# Editing a nanobody against acylphosphatase

The target is acylphosphatase from Planctomycetota: MQINNLYTINATFSGLVQGVGFRQSVLQIAQHFELKGRVKNLENGTVELIAEGYREKVDSFLKMVQNRFHNNITQLQVNVISSLGYVDYKIEY

The starting nanobody binder, numbered sequentially like the target: DVQLQESGGGLVQAGGSLRLSCAASGSLDDAFIVGWWRQAPGKEREFVARILFGGSTLLADSVKGRFTISIDSAENTLALQMNRLKPEDTAVYYCFANRFGQYWGQGTQVTVSS

The two are predicted to dock like this:
């Protein structure tokens, strides 16, 4: 219903989040919501993602990821950022 | 824009209980995550407990079965009930919230004596 603005977020998930299918699930959920961006494992053991799309879809996406991995996440940092111009959603290695 | 203020710390004998509270200036119900970390002298900050949006809770293994985390929506406070305290629980306890920004309280000292 509300479709005024594109919404871009950077989110970093801490905990037991690598090696558990996290990135693949993020990709599948982001594609379901037609979001753009990417998800990447960081060397410090966290997973970082960028997601861009309509605000309500980005919010639903984050909630679904949190629900899917609720036993794995100890810390989550989410910030709103400027658009980075992604055209699809991908896993970065 | 969220200000967090901890209270309830103090000195307690081993085996005792304390309840920490964290008052927030903004709605905790709308946060993506809220919780508690602690830092003992000379150590890195460590995870204690957190609540995700939707109510899912997680506690660190070292406090599981002894600590309970909850939100009081009416008072807009985050609580940490600490039972069967041990000297190794001695630390400064920080509450945190993330709601499009990471916010931390100033910390409250908990000291557990034997």
């Amino acid at each position: 219903m509300q479709i005024n603005n594109l919404y871009t977020i950077n989110a970093t998930f801490s905990g037991l989040v690598q090696g558990v299918g996290f990135r693949q699930s993020v990709l599948q959920i982001a594609q379901h919501f037609e979001l753009k961006g990417r998800v990447k494992n960081l060397e410090n053991g966290t997973v970082e993602l960028i997601a861009e799309g309509y605000r309500e879809k980005v919010d639903s996406f984050l909630k679904m990821v949190q629900n899917r991995f609720h036993n794995n996440i100890t810390q989550l940092q989410v910030n709103v950022i400027s658009s980075l111009g992604y055209v699809d959603y991908k896993i970065e290695y | 824009d969220v200000q967090l203020q901890e209270s309830g710390g103090g000195l307690v004998q081993a085996g005792g209980s304390l309840r920490l509270s964290c008052a927030a200036s903004g709605s905790l119900d709308d946060a993506f995550i809220v919780g508690w970390w602690r830092q003992a002298p000379g150590k890195e900050r460590e995870f204690v407990a957190r609540i995700l949006f939707g109510g899912s809770t997680l506690l660190a293994d070292s406090v599981k079965g002894r600590f309970t985390i909850s939100i009081d929506s009416a008072e807009n406070t985050l609580a940490l009930q600490m039972n069967r305290l041990k000297p190794e629980d001695t630390a400064v306890y920080y509450c945190f919230a993330n709601r499009f920004g990471q916010y931390w309280g100033q910390g409250t000292q908990v000291t557990v004596s034997s």

Every structure and binding outcome here comes from computation rather than experiment.

## N98Q

The binder's Asn98, in CDR3, touches target Gln77 and hydrogen-bonds to the Val78 backbone. Is N98Q predicted to be tolerated without loss of affinity?

Yes, and predicted affinity even improves, so this variant becomes the parent sequence for further edits. Gln98 keeps the hydrogen bond but leaves Gln77. Elsewhere, binder Asp30 gains a salt bridge with target Lys63 while nearing the like-charged Asp59. These mixed changes offer no single explanation.

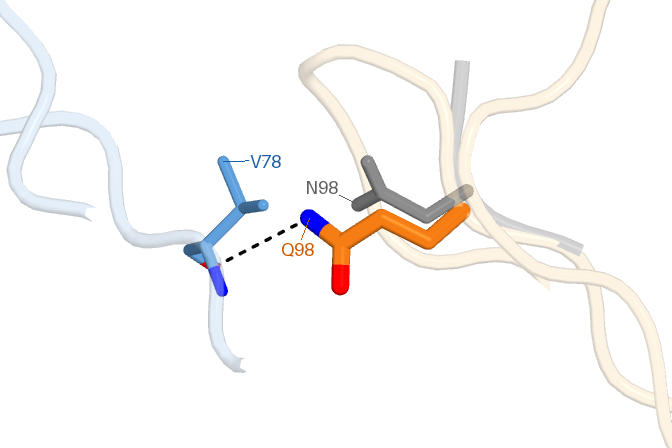
N98Q near target Val78, with the old binder overlaid on the new pose (old side chain gray, new orange, target blue). Each close-up shows one of several predicted models, with close polar atoms joined by dashes; the discussion ignores those that don't recur across predictions.

## R99Y

Arg99, in CDR3, has no lasting target contact. Going by the prediction, would I regret ordering R99Y?

No, it improves predicted binding and joins the parent sequence. Tyr99 makes no lasting contact either, and binder Asp30 loses both its salt bridge and its unfavorable approach to target Asp59. The benefit may be indirect.

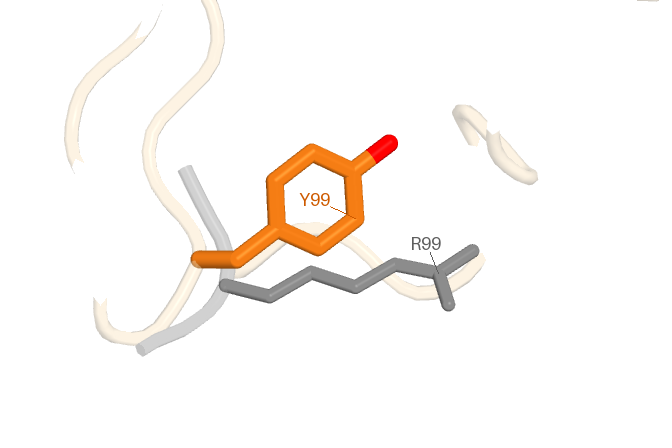
R99Y, with no target residue close enough to draw.

## F53L

Phe53, in CDR2, rests against Lys63 and Asn67 of the target's helix. Does F53L hurt or help predicted binding?

It hurts badly, leaving no reliable model of the complex. Leucine is still hydrophobic, so the flat ring is probably what this surface needs.

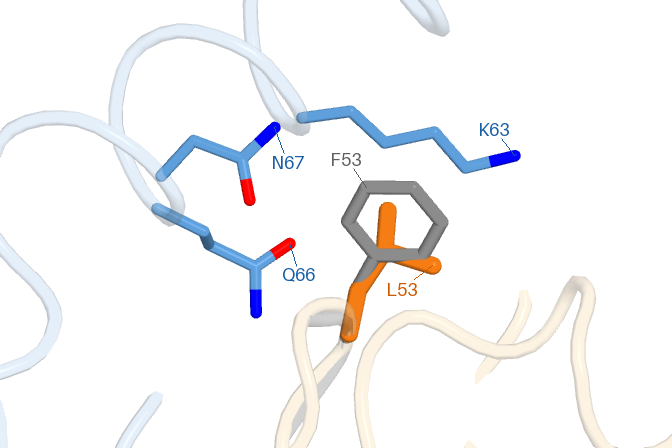
F53L overlaid on the parent pose, with target Lys63, Gln66 and Asn67.

## L52K

Leu52, in CDR2, contacts the target's loop residue Ile73. Does L52K leave predicted binding better or worse than in the parent sequence?

Far worse, and the binder cannot be placed with confidence. A charged group likely suits this hydrophobic contact poorly.

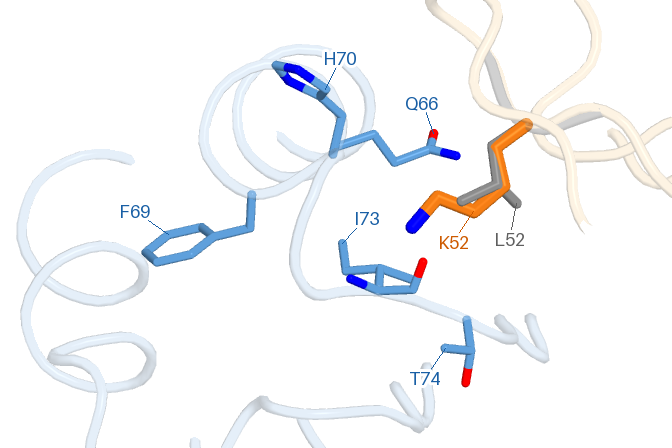
L52K overlaid on the parent pose, near target His70, Ile73 and Thr74.

## I33W, S56R and F100R

Ile33 in CDR1 meets target Leu76, and Ser56 in CDR2 grazes His70. Phe100 in CDR3 nestles among target Tyr7, Ile9, Arg55, Val58, Asp59 and Val80. Which is predicted to bind more tightly, the variant with I33W, S56R and F100R or the parent sequence?

The parent sequence, by far, and the variant has no dependable pose. Arginine in the largely hydrophobic pocket around Phe100 is a plausible cause, but the edits cannot be separated.

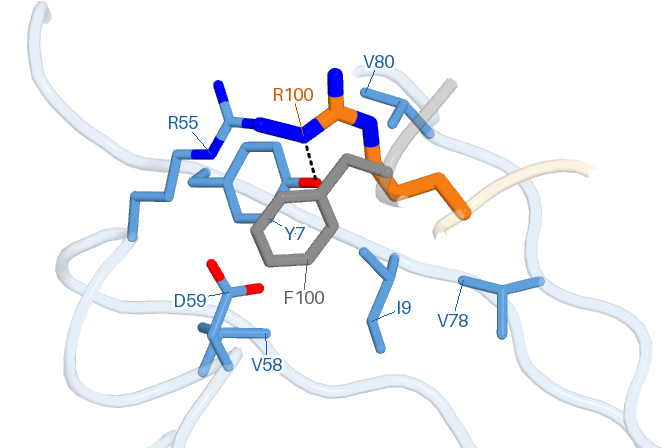
F100R among target residues including Tyr7, Ile9, Val58 and Val80.

## L52I, F53Y and F100L

Leu52 touches target Ile73, Phe53 covers Lys63 and Asn67, and Phe100 fills its pocket. Would L52I, F53Y and F100L together be worth keeping for predicted binding?

No, it declines steeply, and no trustworthy pose emerges. Although each edit is conservative, together they may spoil a close shape fit. None can be blamed individually.

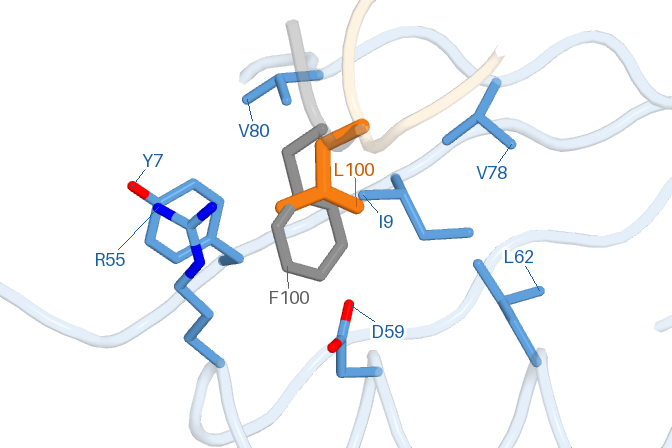
F100L among target residues including Tyr7, Ile9, Leu62 and Val80.

## R50I

Arg50, in CDR2, hydrogen-bonds to the backbone of target Ile73 and Thr74 and leans on Thr74. Is R50I expected to be tolerated without loss of affinity?

No, predicted affinity falls sharply and the pose becomes uncertain. An isoleucine side chain cannot donate hydrogen bonds, so an anchor is probably lost.

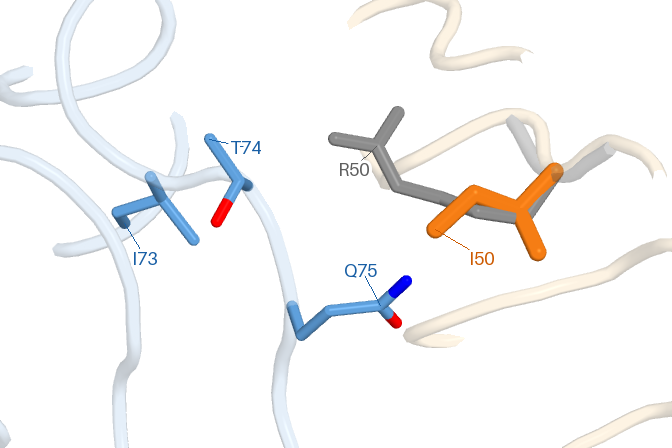
R50I overlaid on the parent pose, with target Ile73, Thr74 and Gln75.

## F53P

Phe53 lies over target Lys63 and Asn67. Is F53P something I'd regret ordering, on predicted binding?

Probably, since modelled binding gets much worse, with no convincing pose. Proline lacks the aromatic face and may also distort CDR2.

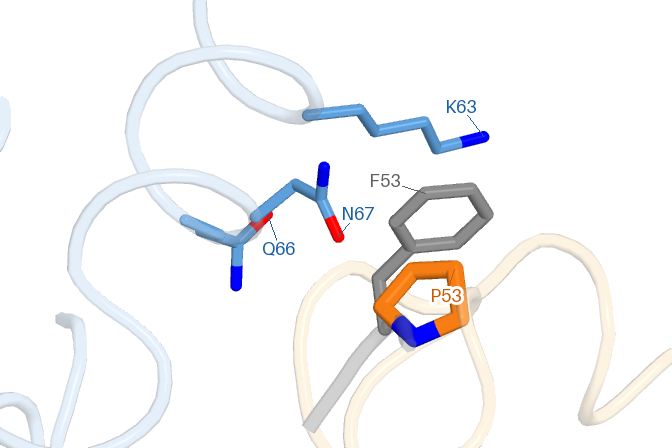
F53P beside target Lys63, Gln66 and Asn67.

## I33L

Ile33 sits against Leu76 on the target's strand. Does I33L hurt or help modelled binding?

It helps greatly and enters the parent sequence. Leu33 only brushes target Gln75 and Leu76, but binder Gln102 gains hydrogen bonds to Asn79 and the Val78 backbone. Moving the side chain's branch point may let the binder settle better along this strand.

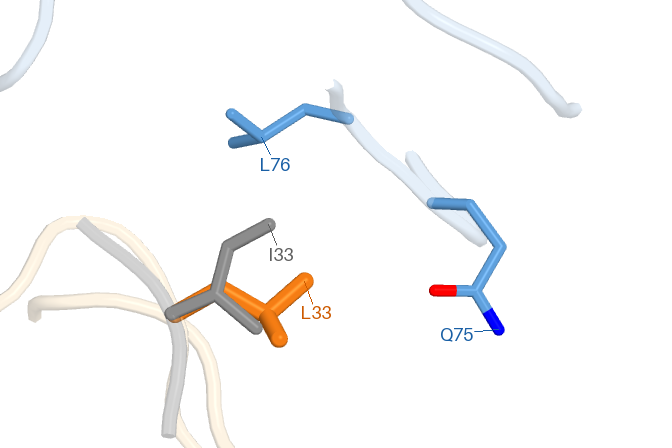
I33L beside target Gln75 and Leu76.

## G54I

Gly54, in CDR2, makes only glancing contact with target Asn67. Is predicted binding better or worse with G54I?

Much worse. Ile54 reaches target Asn67 and His70, but binder Arg50 loses its hydrogen bond to Thr74, Asp30 its backbone bond to Lys63, and Phe32 its contact with Val78. The added bulk seems to shift the binder, costing more than the new contacts repay.

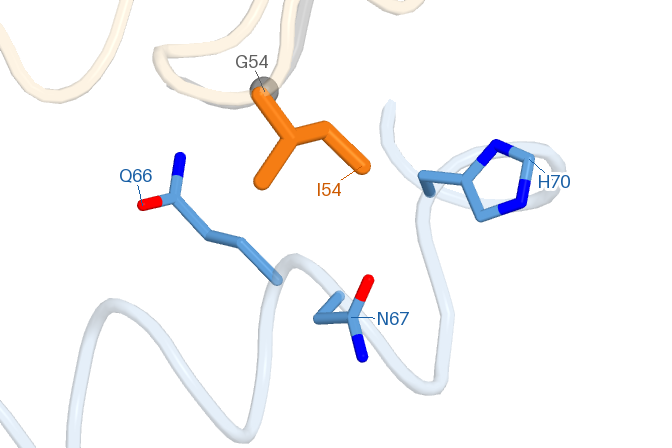
G54I near target Gln66, Asn67 and His70.

## F32L, L52R and L58F

Phe32 in CDR1 contacts target Asp59, Leu62, Lys63 and Val78, and its backbone bonds to Gln66. In CDR2, Leu52 meets target Ile73 and Leu58 meets Thr74. Which should bind more tightly in the model, the variant with F32L, L52R and L58F or the parent sequence?

The parent sequence, by a wide margin, with the variant's placement unresolved. Arg52 may repeat the charge problem suspected for lysine, though either other edit could contribute.

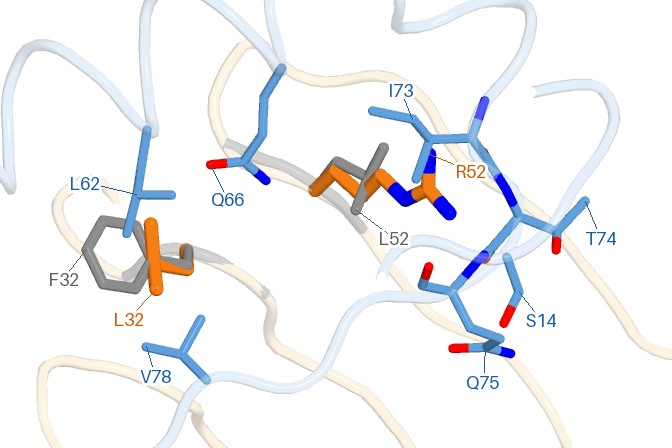
F32L and L52R overlaid on the parent pose, near target Leu62, Gln66, Ile73 and Val78.

## A31M, F53Y and Q98V

Ala31 in CDR1 has no stable target contact. Phe53 touches target Lys63 and Asn67, while Gln98 touches Val78 and bonds to its backbone. Would A31M, F53Y and Q98V be worth keeping for predicted binding?

Yes, it improves, and all three pass into the parent sequence. Met31 has no stable contact either, Tyr53 keeps the ring's partners, and Val98 touches Val78 without the hydrogen bond. Binder Tyr99 now bonds to target Asp59, and Leu52 reaches His70. Those additions may help, but no single edit can take the credit.

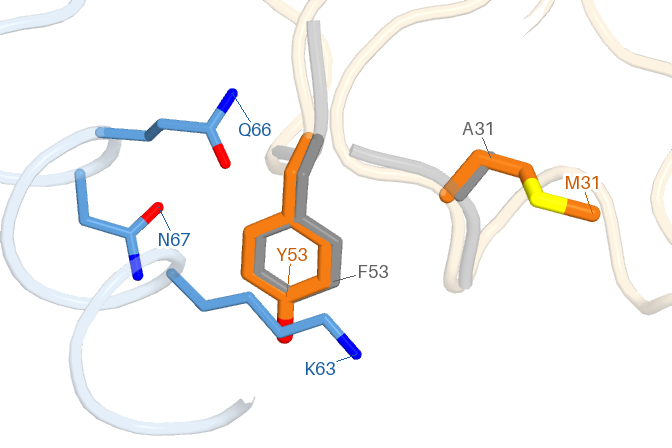
F53Y and A31M, with target Lys63, Gln66 and Asn67.

## Y53R

Tyr53 rests on target Lys63 and Asn67. Is Y53R tolerated without a predicted loss of affinity?

No, the predicted loss is large. Arg53 still touches Lys63 and forms a salt bridge and a hydrogen bond with target Asp59, but leaves Asn67. Binder Phe32 also loses Asp59 and Lys63. The charge pair apparently cannot replace the aromatic packing.

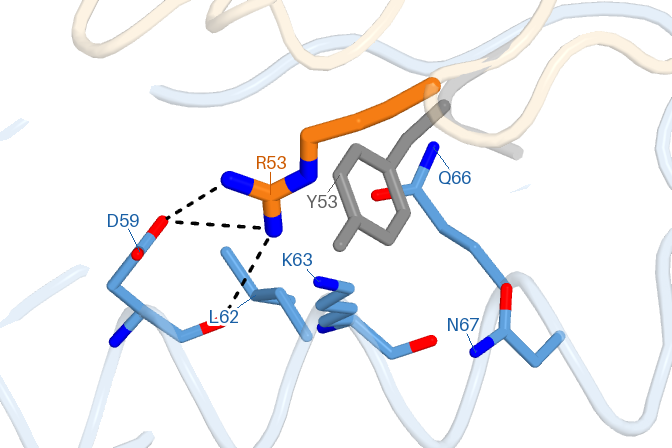
Y53R near target Asp59, Lys63 and Asn67.

## S56A

Ser56 lies against target His70. Would the prediction make me regret ordering S56A?

Not really, as predicted binding is about unchanged, and the parent sequence keeps serine. Ala56 makes the same contact, suggesting that the hydroxyl is dispensable.

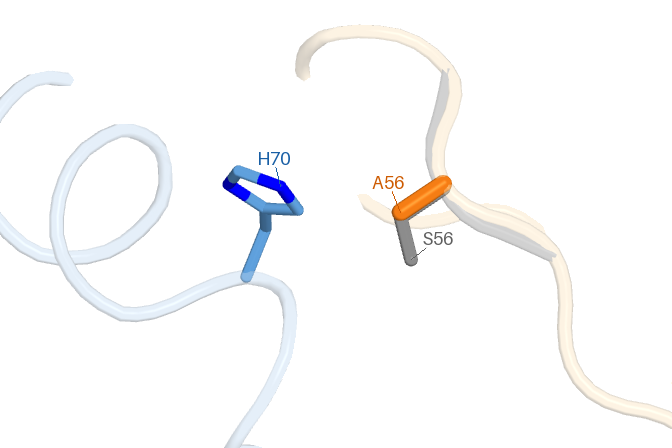
S56A beside target His70.

## R50Y, Y99H and F100Y

Arg50 bonds to the backbone of target Ile73 and Thr74, Tyr99 touches and bonds to Asp59, and Phe100 occupies the pocket by Ile9. Do R50Y, Y99H and F100Y hurt or help predicted binding?

They hurt severely, and no credible pose remains. Losing Arg50 could be enough, as R50I suggests, so this says little about the other edits.

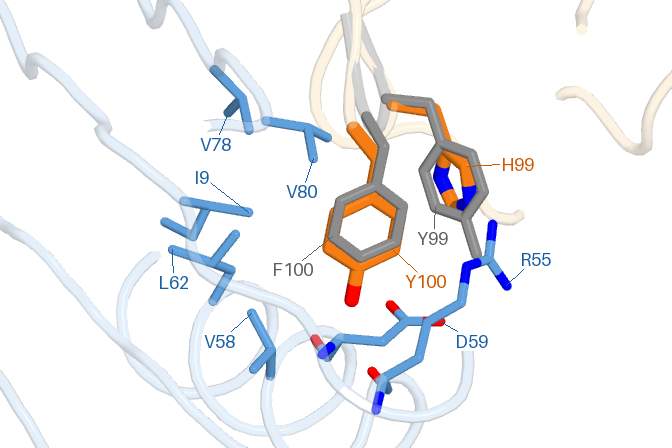
F100Y and Y99H overlaid on the parent pose, near target Ile9, Arg55, Asp59 and Val80.

## Q102N

Gln102, in CDR3, touches target Gln77 and hydrogen-bonds to Asn79 and the Val78 backbone. Does Q102N leave computed binding better or worse?

Neither, since predicted binding looks about equal, and the parent sequence retains glutamine. Asn102 preserves these interactions, so the shorter amide seems to reach far enough.

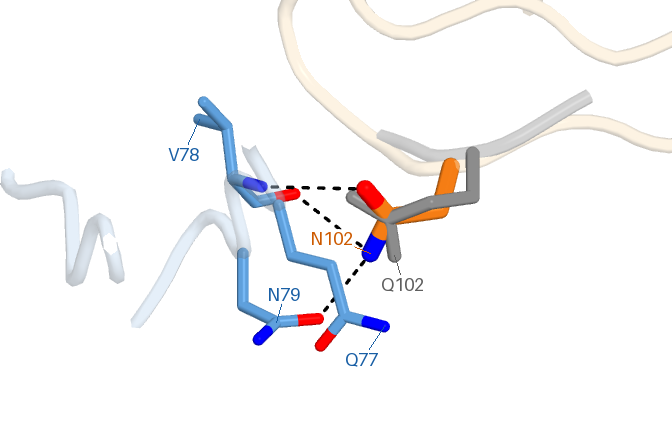
Q102N with target Gln77, Val78 and Asn79.

## Y53F

Tyr53 spans target Lys63 and Asn67. Which is expected to bind more tightly, the Y53F variant or the parent sequence?

Neither, as the predictions look equivalent, and tyrosine stays. Phe53 touches the same residues, so the ring probably matters more than the hydroxyl. This also points to A31M, Q98V or both as the source of the earlier joint gain.

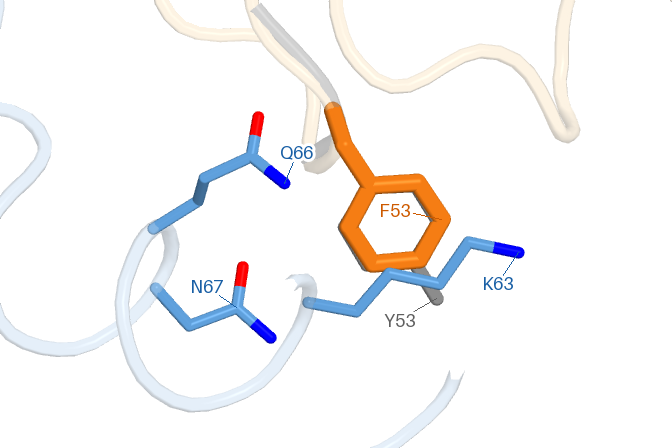
Y53F beside target Lys63, Gln66 and Asn67.

## Y53P

The Tyr53 ring contacts target Lys63 and Asn67. Would Y53P be worth keeping for predicted binding?

No, it drops heavily. Pro53 touches target Lys63 and Gln66 but not Asn67, while binder Leu52 loses Ile73 and Arg50 trades its Thr74 bond for one to the His70 backbone. Proline appears to unsettle its CDR2 neighbors as well as removing the aromatic face.

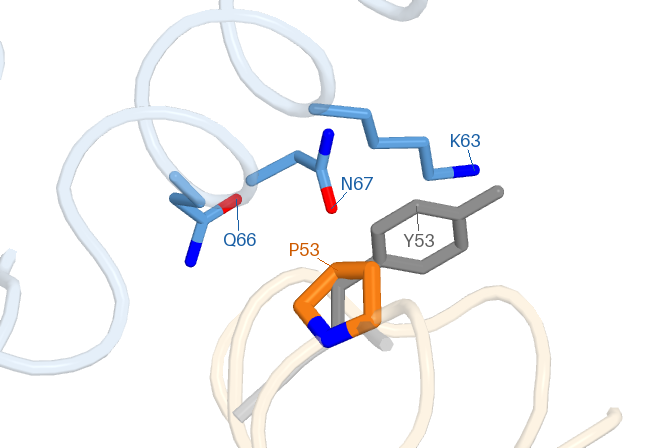
Y53P beside target Lys63, Gln66 and Asn67.

## L33F

Leu33 now rests against target Gln75. Is L33F tolerated without loss of modelled affinity?

No, predicted affinity is lower, and leucine stays. Phe33 also touches Gln75, so the contacts do not explain the loss. The ring may simply be too bulky.

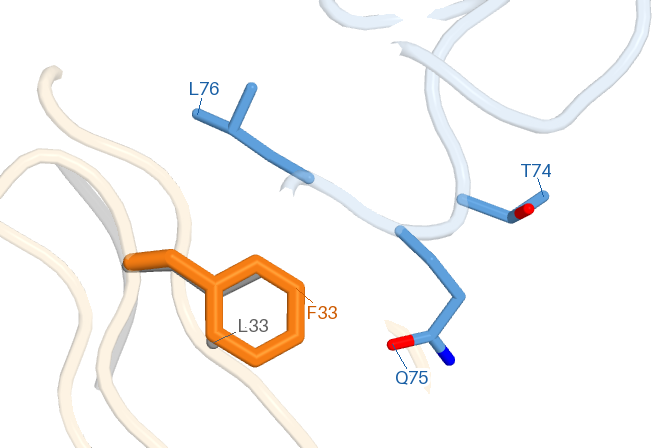
L33F near target Thr74, Gln75 and Leu76.

## What this target wants

The best design carries A31M, I33L, F53Y, N98V and R99Y. It has a confidently modelled interface and far better predicted binding than the start.

Its sequence is: DVQLQESGGGLVQAGGSLRLSCAASGSLDDMFLVGWWRQAPGKEREFVARILYGGSTLLADSVKGRFTISIDSAENTLALQMNRLKPEDTAVYYCFAVYFGQYWGQGTQVTVSS

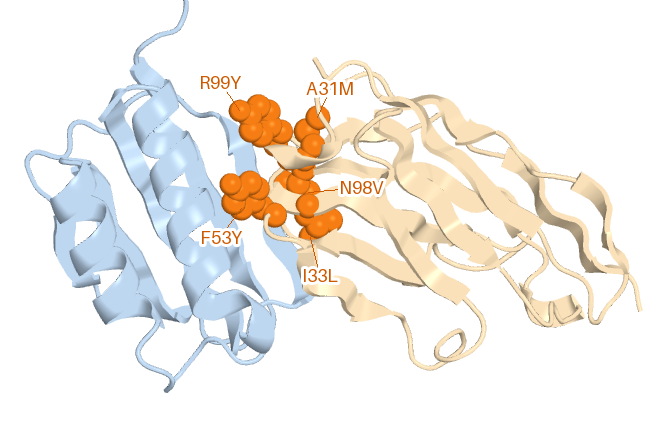
The whole final complex, with the target pale blue, the binder pale orange and side chains changed from the start as orange spheres.

Against the target's helix, the predictions favor phenylalanine or tyrosine at binder position 53, with glycine beside it at 54. Binder Phe32 bridges helix and strand, and Phe100 fills the pocket by target Tyr7, Ile9, Val58 and Val80. Both look worth preserving, although they are only replaced alongside other edits.

Along the target's loop and strand, the predictions favor binder Arg50 for backbone hydrogen bonds, hydrophobic Leu52 against Ile73, and leucine at 33. In CDR3, the favored arrangement has Val98 against target Val78, Gly101 bonding backbone to backbone with that residue, Tyr99 reaching Asp59, and either amide at 102. Binder position 56 accepts serine or alanine.

The predictions argue against removing Arg50, placing positive charge at 52, losing the aromatic ring at 53, or adding bulk at 33 or 54. Even a new salt bridge or extra packing can accompany weaker predicted binding when established contacts give way.